Q: The starting design is an antibody Fv against ClpS, the ATP-dependent Clp protease adaptor, from Pseudonocardiaceae.

Target: MMARERAWVVQLHDDDINTIEGVVYVLHEVLGFPIEGGVQAARDVDKNGTAVLGRYESQEHAEALVAQLQIFGLWASMKWT

Starting design: VH: QVQLVQSGAEVKKPGESVKVSCKASGYTFTDSFIHWVRQAPGQGLEWMGWINVKNDLTQYNEKFKGRVTITADKSTSTAYMELSSLRSEDTAVYYCARLSDGLEYWGQGTTVTVSS VL: DIQMTQSPSSLSASVGDRVTITCKASQNSTYYLAWYQQKPGKAPKLLISSTTTLQSGVPSRFSGSGSGTDFTLTISSLQPEDFATYFCQQHDGPLVTFGQGTKVEIK

Predicted structure:
């Protein structure tokens, strides 16, 4: 059994303010996710309350992504795993 | 029709910098991202970073930490990639590519040769 | 950083053969995977986006499948113009990673 590589995990969380379309807009048009990836992440948030947006070895890159998501009004967090 | 035209080949020495241009036409330049991807001789594709031309946000591959800078000039519809502190390992073809449904539109490539 | 491992790194095949190339991500969070074809001296060409979506002008003998960490590009009946190098590519959030490539050669 191989140990999983540790990373800073960035998650997007469901909220009462943003629509699925608004989430897709931010992920795709602002943050450069491919549209189909943005749509699937938004659907996962709607269905499961959360979606993993990325895994980073760099804390700085994870912090930057969370900050960008929050500036555009999305609820995001990061956690070391 | 979307077209990305890159600047010409460069020959550099270790420690110098190179700045490659990518002039876009056939679409609204601020509506898309420009990616930079390089390919060393006989090797695979290596993503360097992107710029969101609308707001100048950038994302970089950490491998190039502090050596790569991607910019865009909206008045000329031109993106730039600058790589500093060149090493012989940086010898490669450098591509710009426009994001749409994937990296659909690519420049012709710019050969950068770093030799002592 | 996410890693993409393609298998095989090269293969030899005859016209008419069924060719299968796999791509494995190191992490189970991939929302997007694309396949590119590249011929010597040319820029890569996007074949398949979003795992299964065939790009305009790409022949129907190309197909993509997979989920999670395991993805496949299939060429159902190899043609002379298909001898090339193939790359997978994914997004880990805003970061982009390519596989190392699979060279398909004439047997």
């Amino acid at each position: 059994m191989m140990a999983r590589e540790r990373a800073w995990v960035v998650q997007l969380h469901d909220d009462d303010i943003n629509t699925i379309e608004g989430v897709v807009y931010v992920l795709h048009e602002v943050l450069g996710f491919p549209i189909e990836g943005g749509v699937q992440a938004a659907r996962d948030v709607d269905k499961n309350g959360t979606a993993v947006l990325g895994r980073y070895e760099s804390q700085e890159h994870a912090e930057a992504l969370v900050a960008q998501l929050q500036i555009f009004g999305l609820w995001a967090s990061m956690k070391w795993t | 029709q979307v077209q990305l035209v890159q600047s010409g080949a460069e020959v550099k020495k270790p420690g110098e910098s190179v700045k490659v241009s990518c002039k876009a036409s056939g679409y609204t330049f601020t509506d898309s991202f420009i990616h930079w991807v390089r390919q060393a001789p006989g090797q695979g594709l290596e993503w360097m970073g992107w710029i969101n031309v609308k707001n100048d946000l950038t994302q970089y591959n950490e491998k190039f930490k502090g050596r790569v800078t991607i910019t865009a000039d909206k008045s000329t519809s031109t993106a730039y990639m600058e790589l500093s502190s060149l090493r012989s390992e940086d010898t490669a073809v450098y591509y710009c590519a426009r994001l749409s449904d994937g990296l659909e539109y690519w420049g012709q490539g710019t050969t950068v040769t770093v030799s002592s | 950083d996410i890693q993409m491992t393609q298998s095989p790194s090269s293969l030899s095949a005859s016209v008419g053969d069924r060719v299968t190339i796999t791509c494995k991500a190191s992490q189970n969070s991939t929302y997007y995977l694309a396949w590119y074809q590249q011929k010597p001296g040319k820029a890569p060409k996007l074949l398949i986006s979003s795992t299964t979506t065939l790009q305009s002008g790409v022949p129907s003998r190309f197909s993509g499948s997979g989920s999670g960490t395991d993805f496949t590009l299939t060429i159902s009946s190899l043609q002379p113009e298909d001898f090339a190098t193939y790359f997978c590519q994914q997004h880990d959030g805003p970061l982009v990673t390519f596989g190392q490539g699979t060279k398909v050669e004439i047997k």

How does it sit?

A: Every structure and outcome here is a model's prediction, plausible but unmeasured. HC and LC mark the binder's heavy and light chains, and numbering is sequential along each chain.

HC F33, W50 and N52 gather around target E29 to G32, where a helix ends. LC Y32 and H91 rest against target P34 in the following loop, while LC P94 and L95 cover target F33, L65 and Y56.

Q: What does the first trial, LC D92->G, do?

A: This CDR-L3 aspartate only grazes target G54, R55 and Y56. With glycine, predicted binding is weaker. No reliable pose emerges, though added loop flexibility may be the cost.

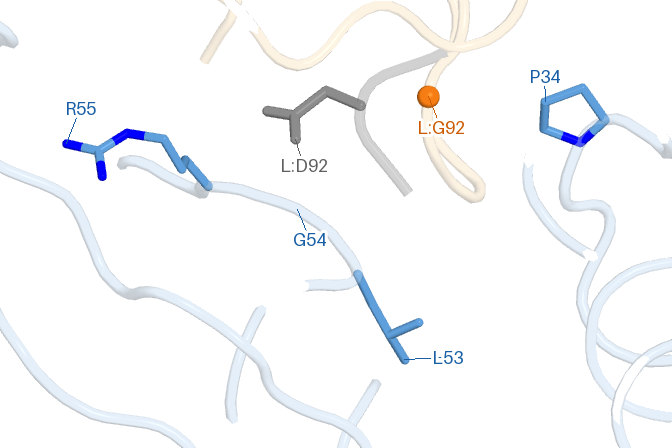
LC D92->G near target G54 and R55, with the old side chain gray, the new one orange and target residues blue. Throughout, dashed lines are the polar contacts of just the one model drawn; only those that persist from model to model count as bonds in the text.

Q: And HC D101->Y?

A: The aspartate, in CDR-H3, lies near the like charge of target E36. Predicted binding comes out weaker. Tyrosine's contacts are uncertain, so the cause is unclear, but removing an apparent repulsion is not automatically a gain.

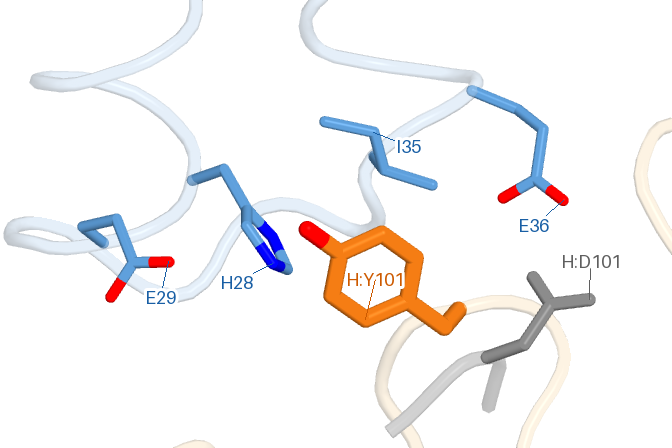
HC D101->Y near target H28 and E36.

Q: What about LC D92->N?

A: Again the aspartate merely brushes the target strand. Predicted binding is stronger, and this becomes the working design. Asparagine hydrogen-bonds to the backbone of target R55, lies against target Y56 and bonds to it through its own backbone. The amide can donate a hydrogen bond where aspartate cannot, which probably suits this strand. Elsewhere, HC L57 meets target V30, and LC D1 is no longer near the like charge of target E57.

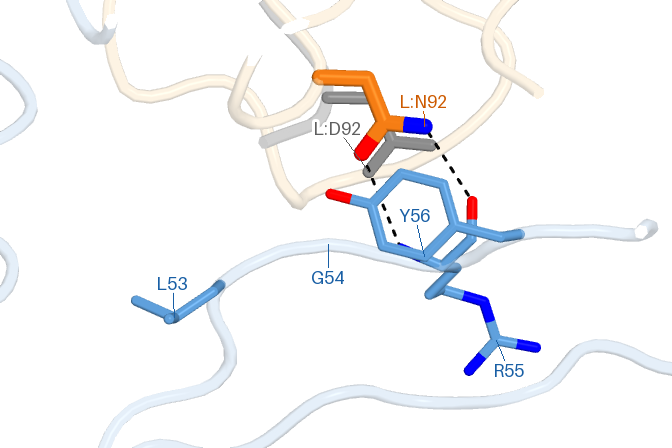
LC D92->N beside target R55 and Y56.

Q: How does LC H91->R fare?

A: The CDR-L3 histidine leans on target P34. Arginine makes predicted binding much weaker and leaves the pose unresolved. A long, charged chain may be a poor substitute for a ring against proline.

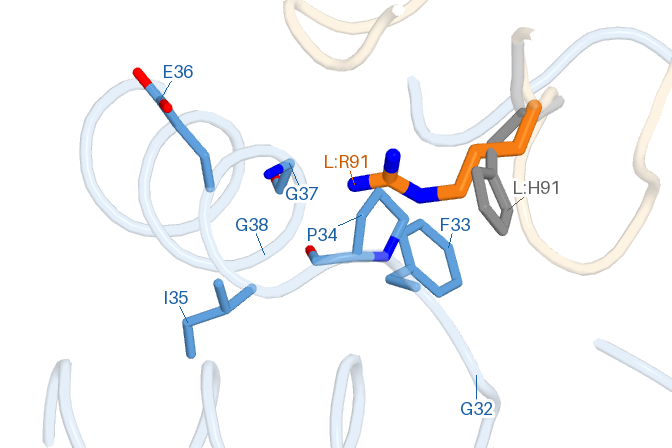
LC H91->R, overlaid on the earlier pose, near target F33, P34 and E36.

Q: And LC N92->K?

A: The asparagine holds target R55 and Y56 through hydrogen bonds. Predicted binding is far weaker with lysine. The model cannot place this variant confidently; perhaps a flexible, charged side chain fails to reproduce that fit.

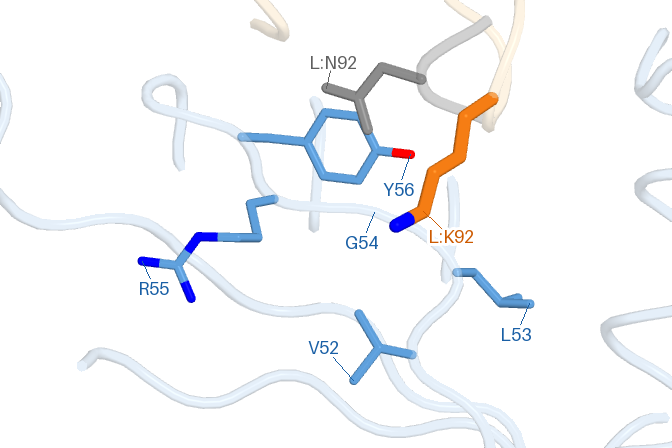
LC N92->K, overlaid on the earlier pose, along target V52 to Y56.

Q: What happens with HC L57->I and LC N92->Y together?

A: The leucine, in CDR-H2, touches target V30, and the asparagine engages target R55 and Y56. The pair gives much weaker predicted binding. With no dependable structure, the loss cannot be assigned to either isoleucine's branching or tyrosine's ring.

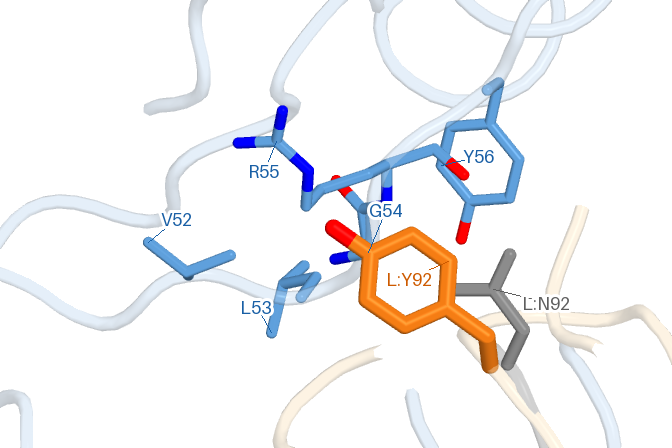
LC N92->Y, overlaid on the earlier pose, near target G54, R55 and Y56.

Q: And LC Y32->K with LC L95->W?

A: The CDR-L1 tyrosine rests on target P34, and the CDR-L3 leucine on target Y56 and H61. Predicted binding is far weaker, and the new contacts are unknown. Losing a ring against proline could matter, as could crowding by tryptophan, but neither swap is isolated.

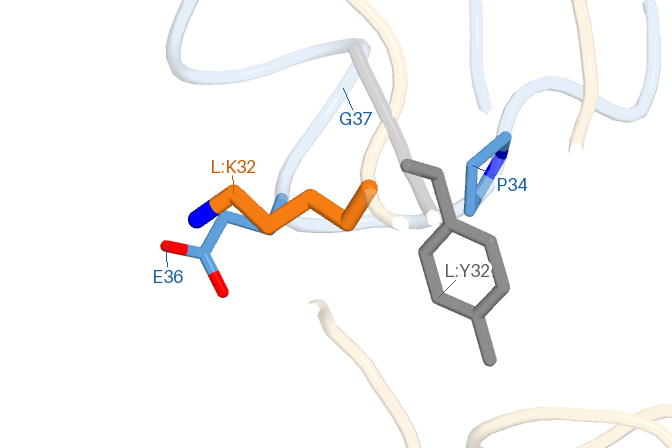
LC Y32->K, overlaid on the earlier pose, near target P34 and E36.

Q: What does LC G93->T do?

A: This CDR-L3 glycine makes only glancing contact with target F33, L53 and Y56. Threonine leaves predicted binding much weaker, without a settled pose. The loop may need glycine's backbone freedom, or lack room for a branched side chain.

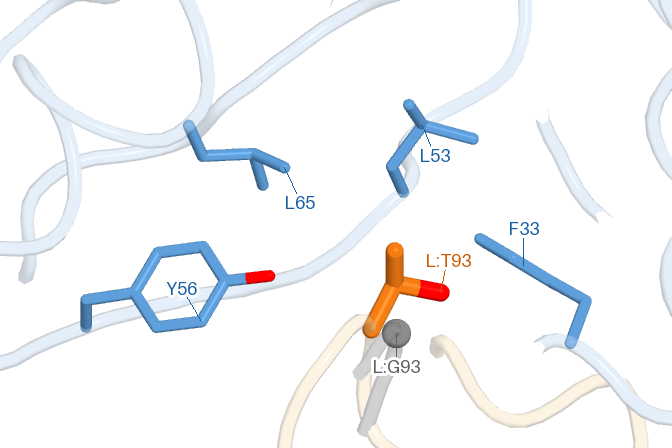
LC G93->T among target F33, L53, Y56 and L65.

Q: How about LC N92->S?

A: The asparagine both bonds to the target strand and lies against its Y56. Predicted binding is far weaker with serine. Its placement is uncertain, but serine may be too short to do both jobs.

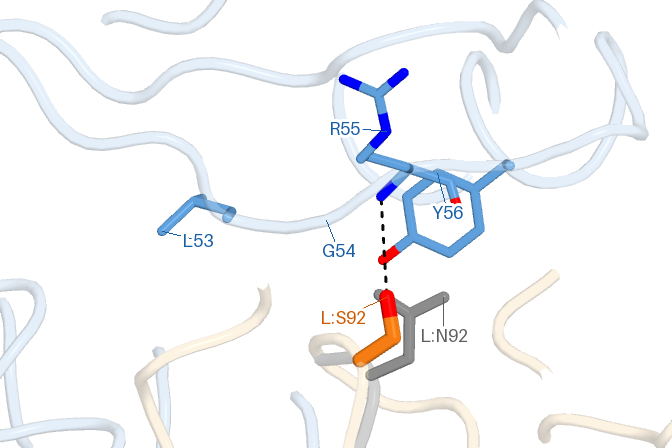
LC N92->S beside target R55 and Y56.

Q: And HC N55->M with LC Y31->N?

A: The CDR-H2 asparagine skims target V30. The CDR-L1 tyrosine touches target G37 and Q40 and hydrogen-bonds to the backbone of target V52. Predicted binding is stronger, so both swaps enter the working design. HC M55 reaches target F72, while LC N31 has no lasting contact. Methionine against an aromatic ring is a plausible gain, although this trial cannot divide the credit.

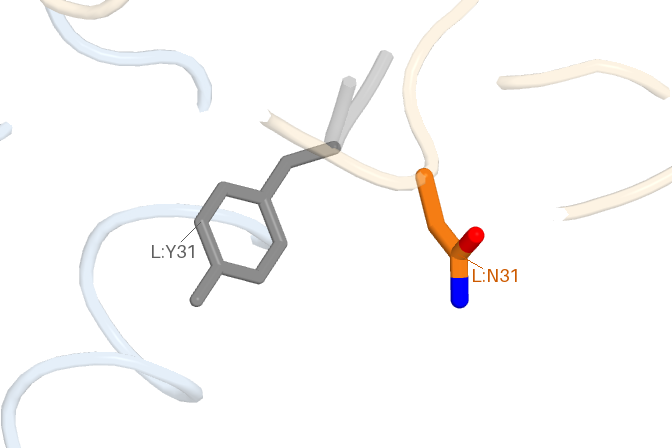
LC Y31->N, with the old binder overlaid on the new pose and no target residue close enough to draw.

Q: What about HC F33->Y?

A: This CDR-H1 ring sits against target E29, L31 and G32. Adding a hydroxyl makes predicted binding much weaker. No trustworthy pose results, but the ring may fit too snugly against the helix end to accommodate a polar group.

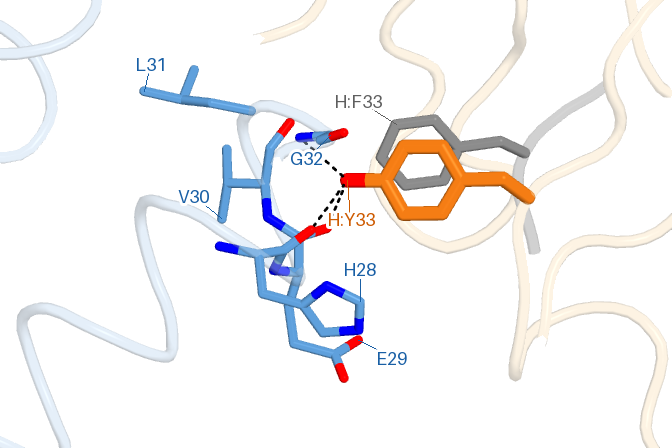
HC F33->Y beside target H28 to G32.

Q: And LC S50->N?

A: In the working design, this CDR-L2 serine hydrogen-bonds to target E36. Predicted binding is weaker after the swap. Asparagine still touches the glutamate but loses the bond, suggesting that the short hydroxyl has the better geometry.

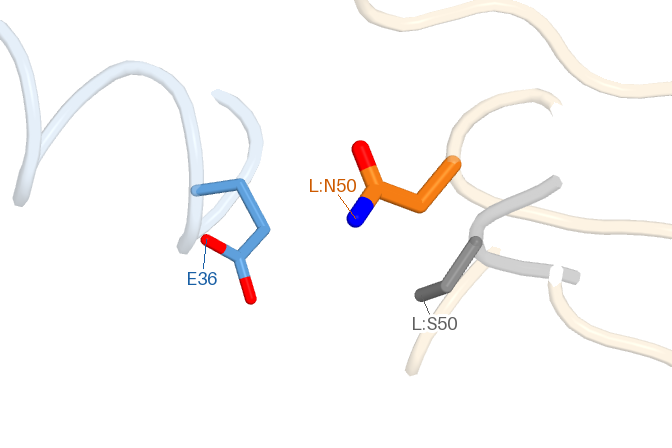
LC S50->N next to target E36.

Q: What comes of HC S100->P?

A: This CDR-H3 serine has no consistent contact with the target. Proline gives stronger predicted binding and joins the working design. It makes no steady contact either, but neighbouring HC D101 now rests on target H28. Proline restricts the backbone, so it may hold the loop in a useful shape.

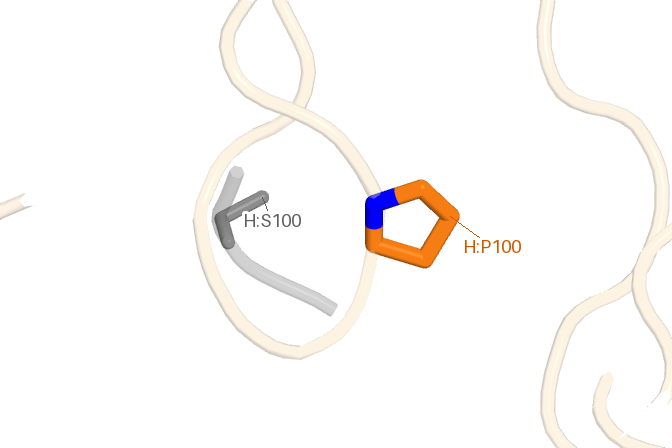
HC S100->P, with the old binder overlaid on the new pose and no target residue within drawing range.

Q: And LC P94->I?

A: The CDR-L3 proline nestles against target F33 and L65. Predicted binding becomes far weaker, and the pose is uncertain. Since isoleucine is also nonpolar, proline's compact shape or backbone constraint is probably what matters.

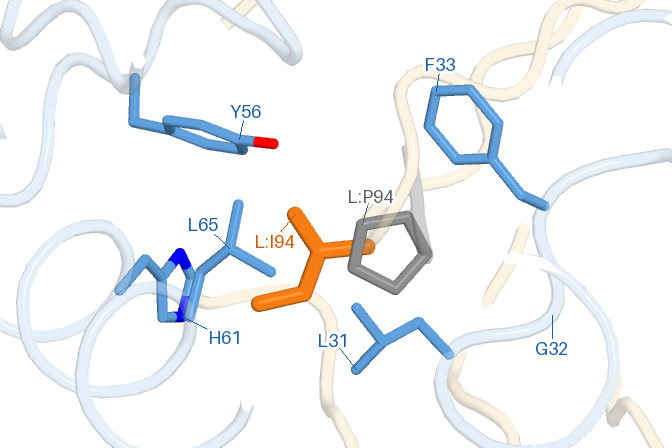
LC P94->I near target F33, Y56 and L65.

Q: What does the reversal HC M55->N show?

A: The methionine lies against target F72. Restoring asparagine makes predicted binding weaker. It only brushes target V30 and F72, and HC D101 loses its contact with target H28. This isolates a benefit from methionine, probably nonpolar contact with the ring, so it stays.

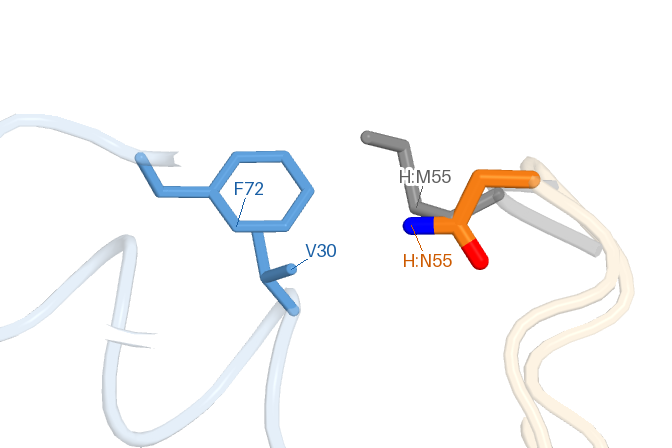
HC M55->N near target V30 and F72.

Q: How about HC G102->D with LC N92->Y?

A: The CDR-H3 glycine has no stable target contact, while the asparagine bonds to target R55 and Y56. Predicted binding is about the same, and neither swap is kept. HC D102 makes no steady contact. LC Y92 lies on target G54 and Y56 and bonds to the backbone of target R55. LC H91 gains a bond to the backbone of target G32, while LC P94 loses target L65, so gains and losses may cancel. Tyrosine can thus be accommodated in this setting, despite the earlier pairing.

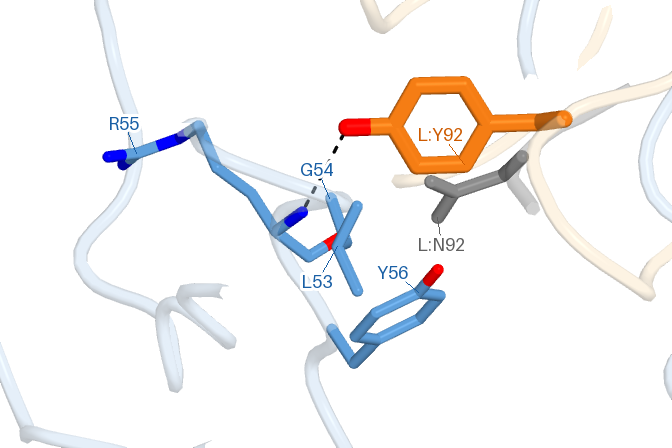
LC N92->Y beside target G54, R55 and Y56.

Q: And HC D56->G?

A: This CDR-H2 aspartate has no regular partner on the target. Predicted binding is essentially unchanged, and the working design stands. Glycine has no partner either, and a hydrogen bond from HC Q59 to target H61 disappears, suggesting that it contributes little.

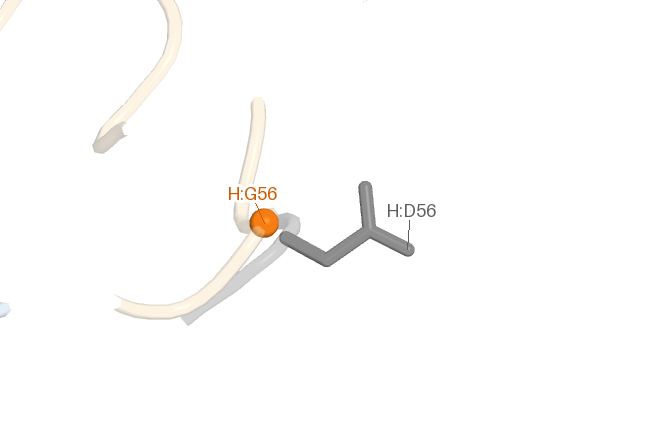
HC D56->G, with no target residue near enough to show.

Q: What does HC L57->M do?

A: The leucine touches target V30. Predicted binding stays about level, so leucine remains. Methionine keeps that contact and also reaches target Q68 and F72. The extra contacts bring no clear benefit, perhaps because ordering a flexible side chain has a cost.

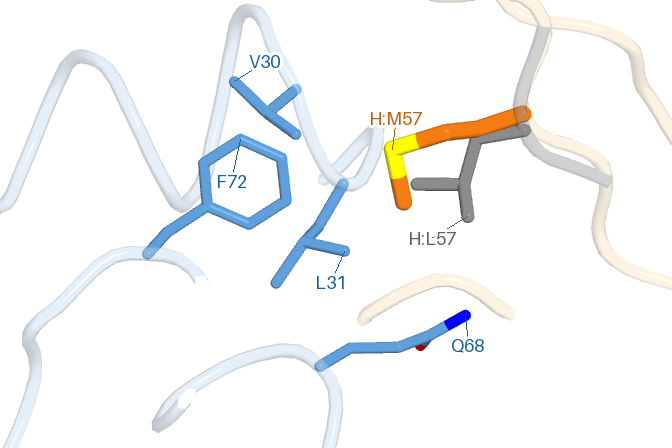
HC L57->M among target V30, Q68 and F72.

Q: Which design is best overall?

A: The one carrying HC N55->M, HC S100->P, LC Y31->N and LC D92->N. Its predicted binding is much stronger than the starting design's, with moderate confidence in the modelled interface.

Final design: VH: QVQLVQSGAEVKKPGESVKVSCKASGYTFTDSFIHWVRQAPGQGLEWMGWINVKMDLTQYNEKFKGRVTITADKSTSTAYMELSSLRSEDTAVYYCARLPDGLEYWGQGTTVTVSS VL: DIQMTQSPSSLSASVGDRVTITCKASQNSTNYLAWYQQKPGKAPKLLISSTTTLQSGVPSRFSGSGSGTDFTLTISSLQPEDFATYFCQQHNGPLVTFGQGTKVEIK

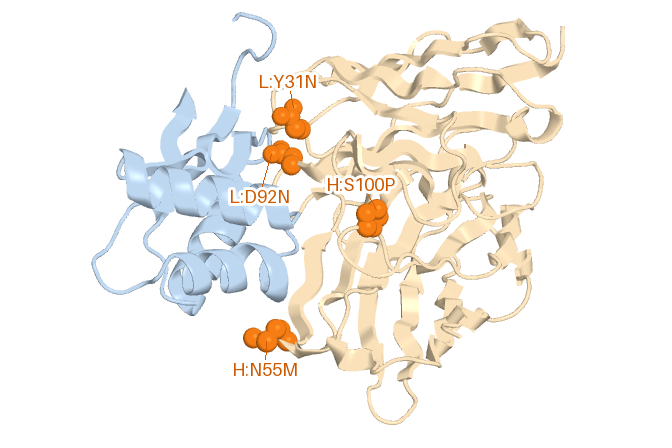
The whole final complex, with the target pale blue, the binder pale orange and side chains that differ from the start as orange spheres.

Q: What does this target want from a binder?

A: The predictions favor close, largely nonpolar contact along target E29 to P34. That means phenylalanine at HC 33, rings at LC 32 and 91, and proline at LC 94 with glycine before it. The support for LC Y32, and for LC L95 against target Y56 and H61, comes only from a paired swap. HC W50 on target L31 and the bonds from HC N52 to the target backbone persist, but are untested.

Around that core, they favor asparagine at LC 92 for the strand at target R55 and Y56, serine at LC 50 for target E36, methionine at HC 55 for target F72, and proline at HC 100, probably for loop shape. There is some latitude for glycine at HC 56, methionine at HC 57 and, in one combination, tyrosine at LC 92.

They disfavor glycine, serine or lysine at LC 92, arginine at LC 91, threonine at LC 93, isoleucine at LC 94 and asparagine at LC 50. They also argue against tyrosine at HC 33, where it looks conservative, and at HC 101, where it removes a like charge.